# Side-chain replacements in an antibody Fv designed against a Pseudomonas TUDOR domain protein

The target was the hypervirulence associated protein TUDOR domain-containing protein of the Pseudomonas syringae group.

Target sequence: MTTAFKVGDAVRWNSEAGEIHGKVTKVHVKDVEFMGKQRPASKDEPQFEVKSDKTGHLAMHHAEALKRA

Starting Fv, numbered sequentially along the heavy (H:) and light (L:) chains: VH: EVQLVESGGGLVQPGGSLRLSCAASGFTLSDGITNWVRQAPGKGLEWVGEIIISRTYETTHYAESVKGRFTISRDDSKNSLYLQMNSLKTEDTAVYYCARRPPRRGGKRIPGYNKAPWGQGTTVTVSS VL: DIVMTQTPLSLSVTPGQPASISCKSSQSVVDSKGFNHLNWVLQKPGQSPQRLIYEASNRDSGVPDRFSGSGSGTDFTLKISRVEAEDVGVYYCMQDYYDDTFGQGTKLEIK

All structures and outcomes described here were computed predictions, and none was tested by experiment.

## H:Ser30Ile/H:Glu58Gln

In the starting design, the first baseline, H:Ser30 of CDR-H1 had no persistent target contact. H:Glu58 of CDR-H2 shared a backbone hydrogen bond with Phe5 and lay against Lys6 (target residues carry no prefix). The variant was predicted to be deleterious. It could not be placed reliably on the target, and the effects of the two replacements could not be separated.

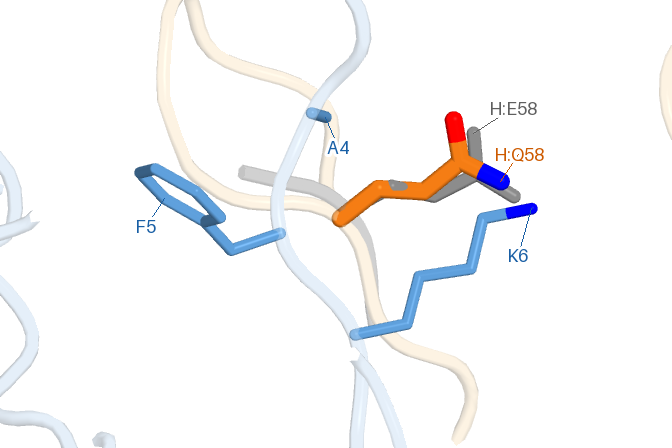
H:Glu58Gln laid onto the baseline pose near Ala4, Phe5 and Lys6, with the old side chain gray, the new one orange and target residues blue. Each close-up shows one of several predicted models, with close polar atoms joined by dashes; the discussion ignores those that don't recur across predictions.

## L:Tyr97Lys

L:Tyr97 of CDR-L3 rested against Lys30 and hydrogen-bonded to Asp31. Predicted affinity fell with lysine in its place. No dependable pose emerged, but losing the tyrosine's packing and hydrogen bond was a plausible cause.

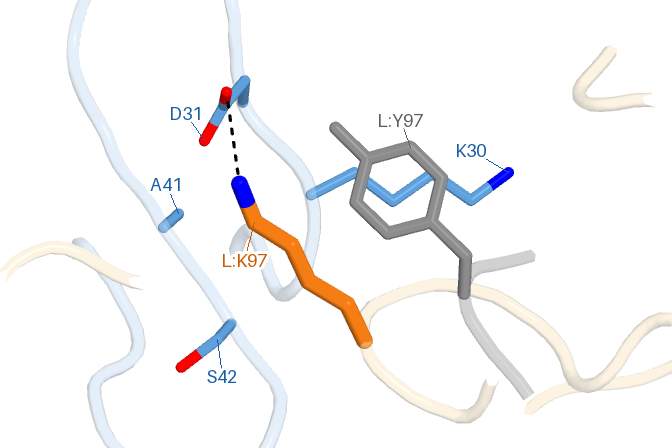
L:Tyr97Lys with target Lys30, Asp31, Ala41 and Ser42.

## H:Pro102Arg/L:Tyr97Glu

H:Pro102 of CDR-H3 only grazed Asp44, while L:Tyr97 engaged Lys30 and Asp31. Replacing both was predicted to destabilize the complex, and the binding geometry was uncertain. Glutamate might complement Lys30, but it lacks the ring and could repel Asp31; the proline replacement may also have contributed.

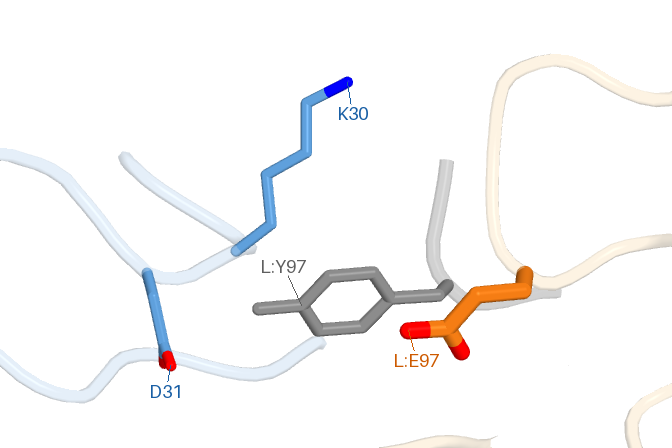
L:Tyr97Glu beside target Lys30 and Asp31.

## H:Thr56Leu/L:Tyr98Gly

H:Thr56 of CDR-H2 bonded backbone to backbone with Phe5 and touched Ala63. L:Tyr98 of CDR-L3 lay against Lys30, its backbone hydrogen-bonded to Lys43. Predicted affinity rose sharply, and this variant became the baseline.

Both positions kept their backbone bonds. Leucine reached Glu64 as well as Ala63, in a helical segment, while glycine gave up the Lys30 contact. The longer nonpolar side chain may have covered the helix better, and glycine may have relaxed CDR-L3, but neither replacement was tested alone.

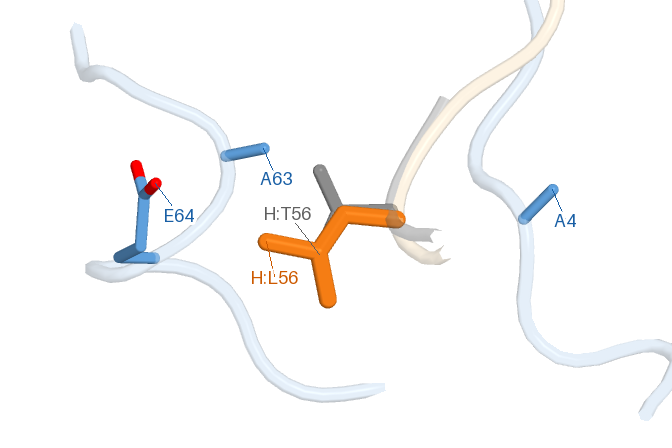
H:Thr56Leu with target Ala4, Ala63 and Glu64.

## H:Arg105Trp/L:Tyr97Phe

H:Arg105 of CDR-H3 hydrogen-bonded to the Asp44 backbone, and L:Tyr97 still met Lys30 and Asp31. The pair of replacements was predicted to be strongly deleterious and gave no trustworthy pose. Phenylalanine lacks the hydroxyl suited to Asp31, and tryptophan lacks arginine's flexible reach, so either polar contact may have been missed.

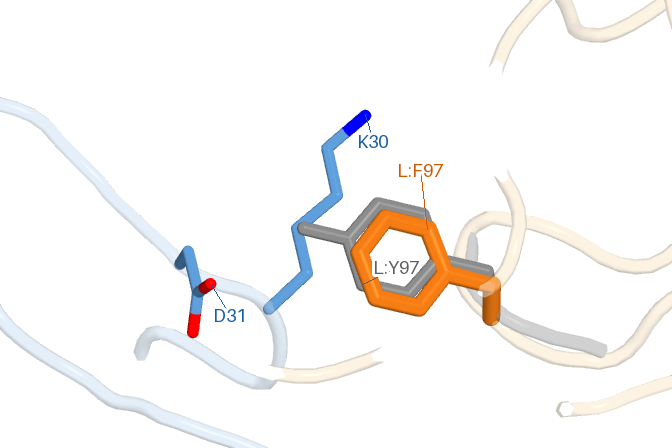
L:Tyr97Phe near target Lys30 and Asp31.

## H:Glu50Leu/H:Ile52Tyr

In CDR-H2, H:Glu50 lay against Lys43 and formed a salt bridge with it, while H:Ile52 touched Val29 and Lys43. Predicted affinity fell steeply. The complex could not be modelled with confidence, but leucine would deprive Lys43 of a countercharge, and tyrosine might crowd the same site.

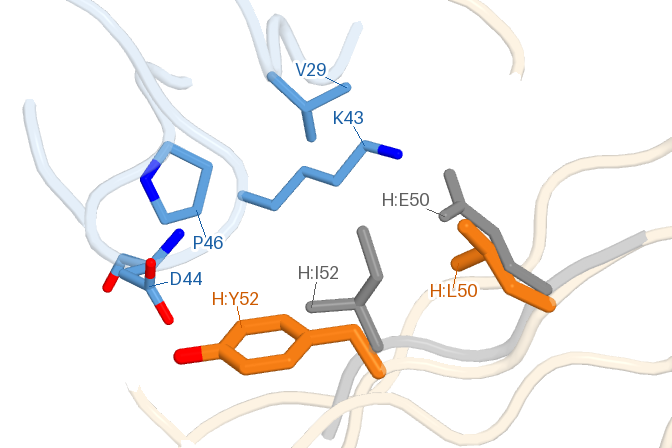
H:Glu50Leu/H:Ile52Tyr laid onto the baseline pose, with target Val29, Lys43, Asp44 and Pro46.

## H:Tyr57Asn/L:Tyr97Gly

H:Tyr57 of CDR-H2 sat against Pro46 and Phe48 and hydrogen-bonded to the Asp44 backbone; L:Tyr97 contacted Lys30 and Asp31. This variant was predicted to destabilize the complex severely. Its pose was unresolved, though removing both aromatic rings probably sacrificed much of the packing.

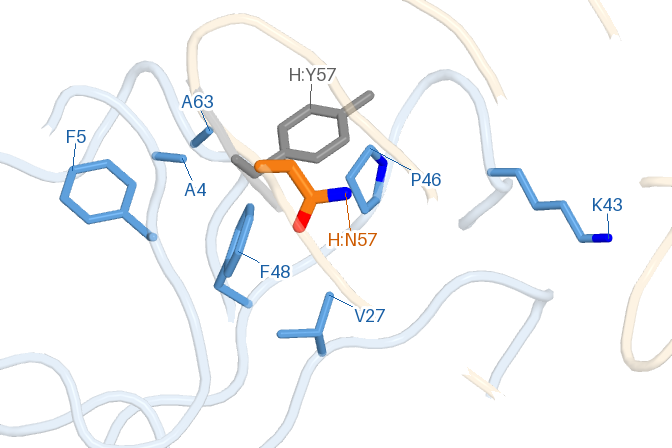
H:Tyr57Asn among target residues including Lys43, Pro46 and Phe48.

## H:Ile33Asp/H:Arg101Ile

H:Ile33 of CDR-H1 leaned on Lys43, and H:Arg101 of CDR-H3 formed a salt bridge with Asp44. A large fall in predicted affinity followed their replacement.

Aspartate paired with Lys43, but isoleucine at H:101 found no lasting contact. H:Tyr57 gained packing with Val27 and Val29 but lost its Asp44 bond, and the contacts of H:Leu56 with Glu64 and framework H:His61 with Val29 disappeared. The new salt bridge apparently could not offset these losses.

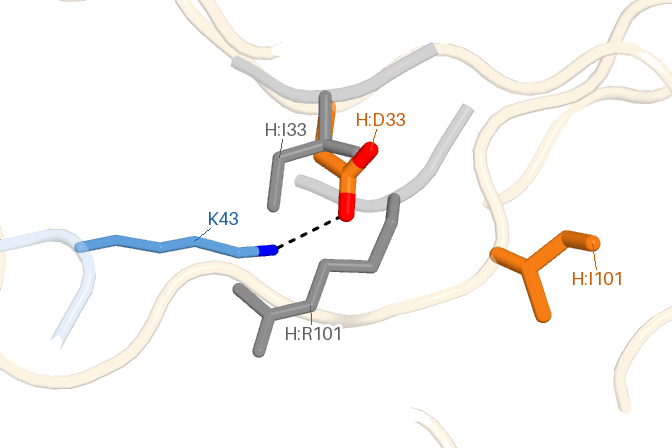
H:Ile33Asp/H:Arg101Ile with target Lys43, the baseline binder laid onto the variant's pose.

## H:Pro103Phe

H:Pro103 of CDR-H3 made only marginal contact with Asp44. Phenylalanine here was predicted to be deleterious. It packed against Lys43 and Asp44, while H:Arg104 lost its salt bridge to Asp44. Proline's restraint on the loop may have been worth more than the added contact.

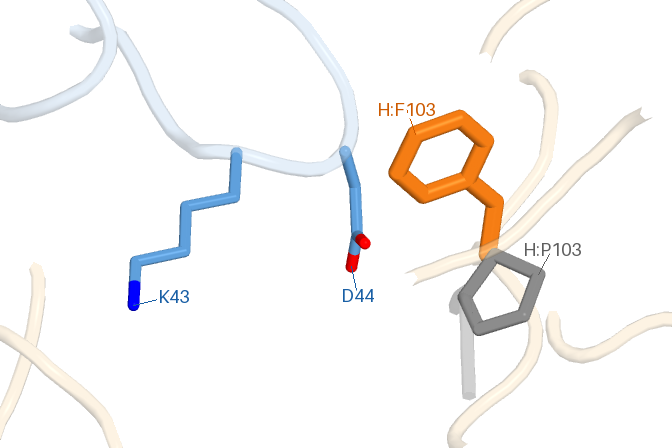
H:Pro103Phe beside target Lys43 and Asp44.

## H:Tyr57Pro/H:Glu58Ile

H:Tyr57 contacted Asp44, Pro46 and Phe48. Its neighbor H:Glu58 bonded to the Phe5 backbone and, in this baseline, both touched Lys6 and formed a salt bridge with it. Predicted affinity fell markedly, and no reliable pose was found. Proline could have distorted CDR-H2 besides removing the aromatic ring, and isoleucine offered Lys6 no charge.

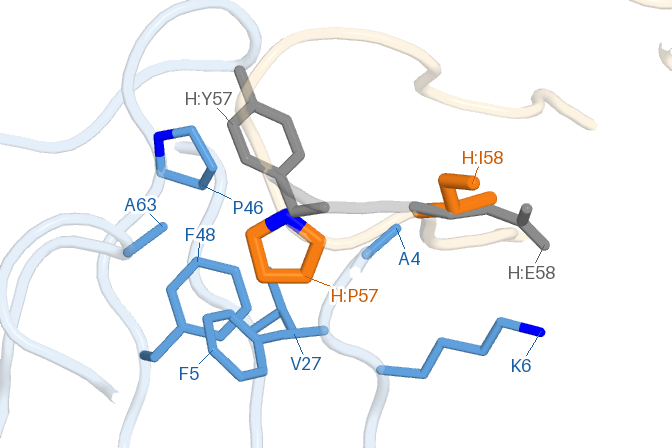
H:Tyr57Pro/H:Glu58Ile laid onto the baseline pose, with target residues including Phe5, Lys6, Pro46 and Phe48.

## H:Glu58Lys

This replacement reversed the charge of H:Glu58, the partner of Phe5 and Lys6. It was predicted to destabilize the complex. The backbone bond to Phe5 survived, but the packing and salt bridge with Lys6 were lost, probably because the two lysines repelled each other.

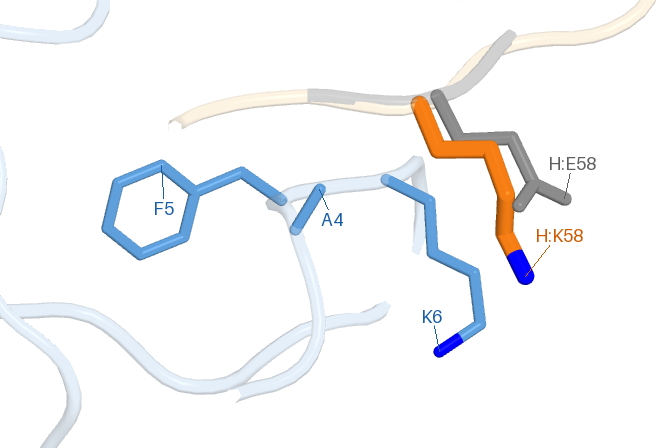
H:Glu58Lys with target Ala4, Phe5 and Lys6.

## L:Ser32Leu/L:Gly98Gln

L:Ser32 of CDR-L1 hydrogen-bonded to Asp31 through both backbone and side chain, and the L:Gly98 backbone bonded to Lys43. The variant was predicted to be neutral and was not carried forward.

The backbone bonds persisted. Leucine traded the side-chain bond for packing against Asp31, Gln38 and Pro40, while glutamine touched and hydrogen-bonded to Lys30. These gains may only have balanced the loss of serine's hydroxyl and glycine's flexibility.

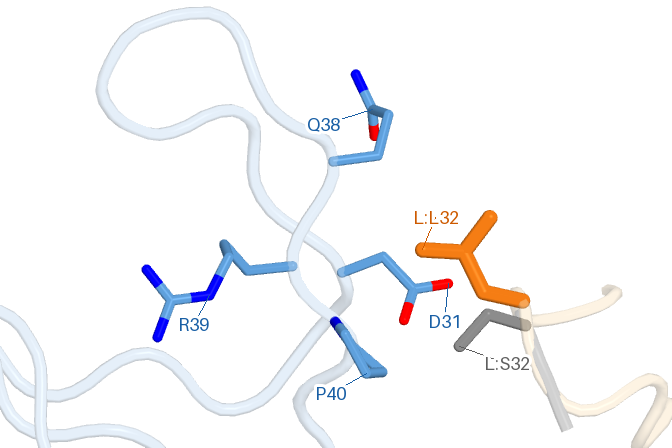
L:Ser32Leu with target Asp31, Gln38, Arg39 and Pro40.

## H:Pro103Asn

Asparagine replaced H:Pro103, which had just brushed Asp44. Predicted affinity fell. The new residue lay against Asp44 and bonded to its backbone, but H:Ile52 lost contact with Val29 and H:Glu58 lost its Phe5 bond. A local gain seemed to come at the expense of the fit of CDR-H2.

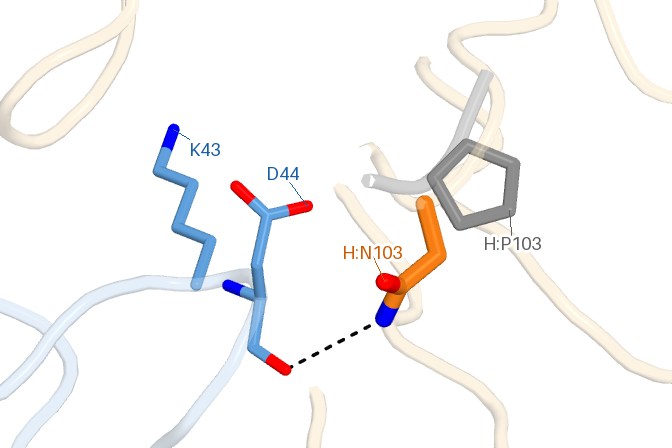
H:Pro103Asn near target Lys43 and Asp44.

## H:Arg104Thr

H:Arg104 of CDR-H3 held Asp44 through a backbone hydrogen bond, packing and a salt bridge. Its replacement was predicted to be deleterious. Threonine made only a hydrogen bond to Asp44, and H:Tyr57 gained contact with Ala63. The shorter side chain probably covered the aspartate less well.

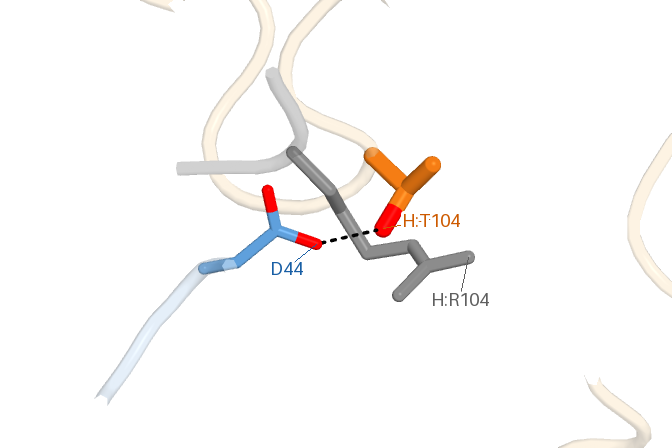
H:Arg104Thr beside target Asp44.

## H:Tyr57Phe/H:Pro103Arg

H:Tyr57 packed against Pro46 and Phe48 and bonded to the backbone of Asp44, a residue H:Pro103 scarcely reached. Predicted affinity was essentially unchanged, and the baseline was retained.

Phenylalanine preserved the packing without the hydrogen bond, while arginine touched Asp44 and bonded to its backbone. The H:Gly107 backbone gained a bond to Glu45, and H:Arg104 lost its salt bridge. The ring at H:57 thus appeared more important than its hydroxyl, although arginine may have masked a cost.

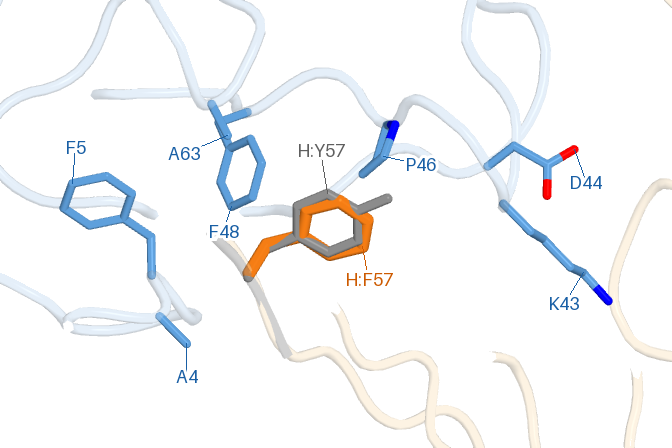
H:Tyr57Phe among target residues including Asp44, Pro46 and Phe48.

## L:Asp100Asn

L:Asp100 of CDR-L3 formed a salt bridge with Lys43. Its replacement by asparagine was predicted to be beneficial and entered the baseline. The amide hydrogen-bonded to Lys43 instead. Since H:Glu50 already supplied a countercharge, a neutral partner may have satisfied the lysine while being easier to withdraw from water. H:Arg104 again lost its salt bridge to Asp44, suggesting that this bridge was dispensable.

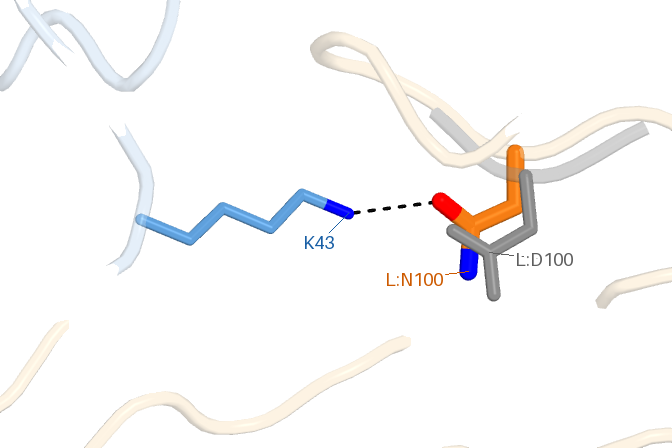
L:Asp100Asn with target Lys43.

## H:Leu56Ile

H:Leu56 bonded to the Phe5 backbone and rested on Ala63 and Glu64. Isoleucine was predicted to be neutral, so leucine stayed. The contacts were the same, consistent with a surface that accepted either isomer.

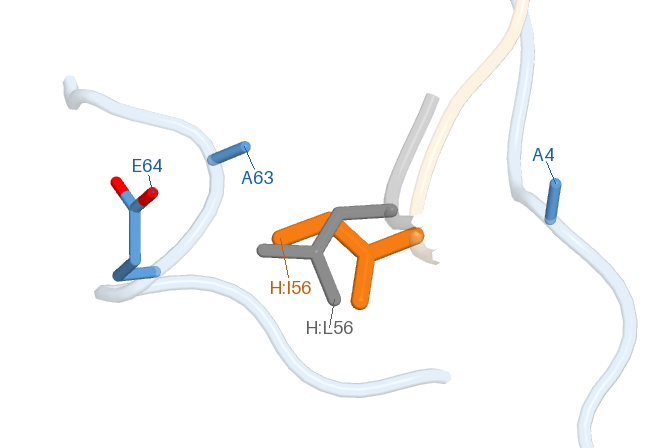
H:Leu56Ile near target Ala4, Ala63 and Glu64.

## H:Ile33Arg/H:Leu56Trp

H:Ile33 lay against Lys43, and H:Leu56 met Phe5, Ala63 and Glu64. Together, the replacements were predicted to destabilize the complex greatly.

Tryptophan retained leucine's contacts. Arginine touched Lys43 and formed a salt bridge with Asp44, but brought its positive charge close to the lysine's. H:Tyr57 gained a bond to the Lys43 backbone, whereas H:Ile52 and H:His61 lost Val29, and H:Glu58 lost its Lys6 packing. Repulsion was a likely cause, though tryptophan's bulk could also have shifted the binder.

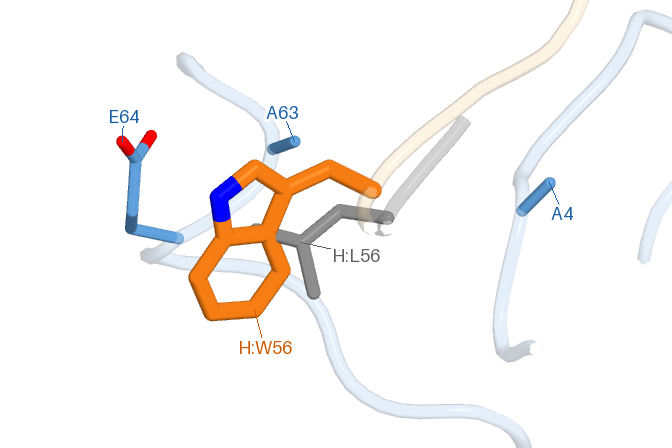
H:Leu56Trp with target Ala4, Ala63 and Glu64.

## The resulting design and the target's preferences

The best design carried H:Thr56Leu/L:Tyr98Gly/L:Asp100Asn. Its predicted affinity was far above that of the start, and its interface was modelled with moderate confidence.

Final sequence: VH: EVQLVESGGGLVQPGGSLRLSCAASGFTLSDGITNWVRQAPGKGLEWVGEIIISRLYETTHYAESVKGRFTISRDDSKNSLYLQMNSLKTEDTAVYYCARRPPRRGGKRIPGYNKAPWGQGTTVTVSS VL: DIVMTQTPLSLSVTPGQPASISCKSSQSVVDSKGFNHLNWVLQKPGQSPQRLIYEASNRDSGVPDRFSGSGSGTDFTLKISRVEAEDVGVYYCMQDYGDNTFGQGTKLEIK

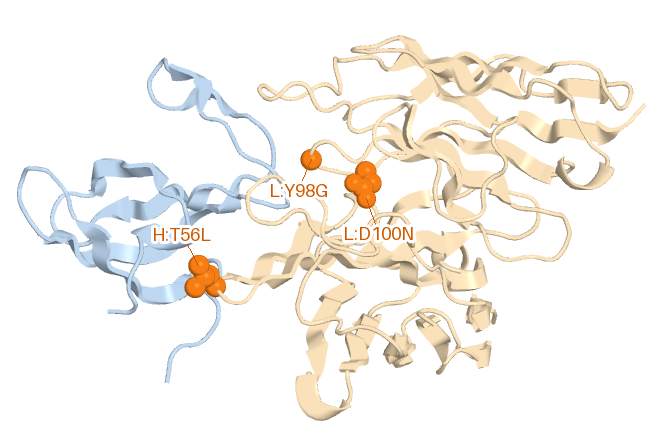
The final complex, with the target pale blue, the binder pale orange and side chains differing from the start as orange spheres.

The predictions favored a binder built around the target's loop residues Lys43 and Asp44. Lys43 was best served by an acid at H:50, aliphatic packing from H:33 and H:52, a neutral amide at L:100, and backbone bonds from L:96 and L:98. Asp44 was met by arginines at H:101, H:104 and H:105, with proline at H:103 preferred to phenylalanine or asparagine.

Around this center, the models favored leucine or isoleucine at H:56 for Ala63 and Glu64, an aromatic ring at H:57 for Pro46 and Phe48, glutamate at H:58 beside Lys6, and tyrosine at L:97 for Lys30 and Asp31. L:98 needed no large side chain. Several of these preferences rested only on paired replacements.

The predictions disfavored positive charge facing Lys6, Lys30 or Lys43, removal of the rings at H:57 and L:97, and new local contacts gained at the cost of the fit elsewhere.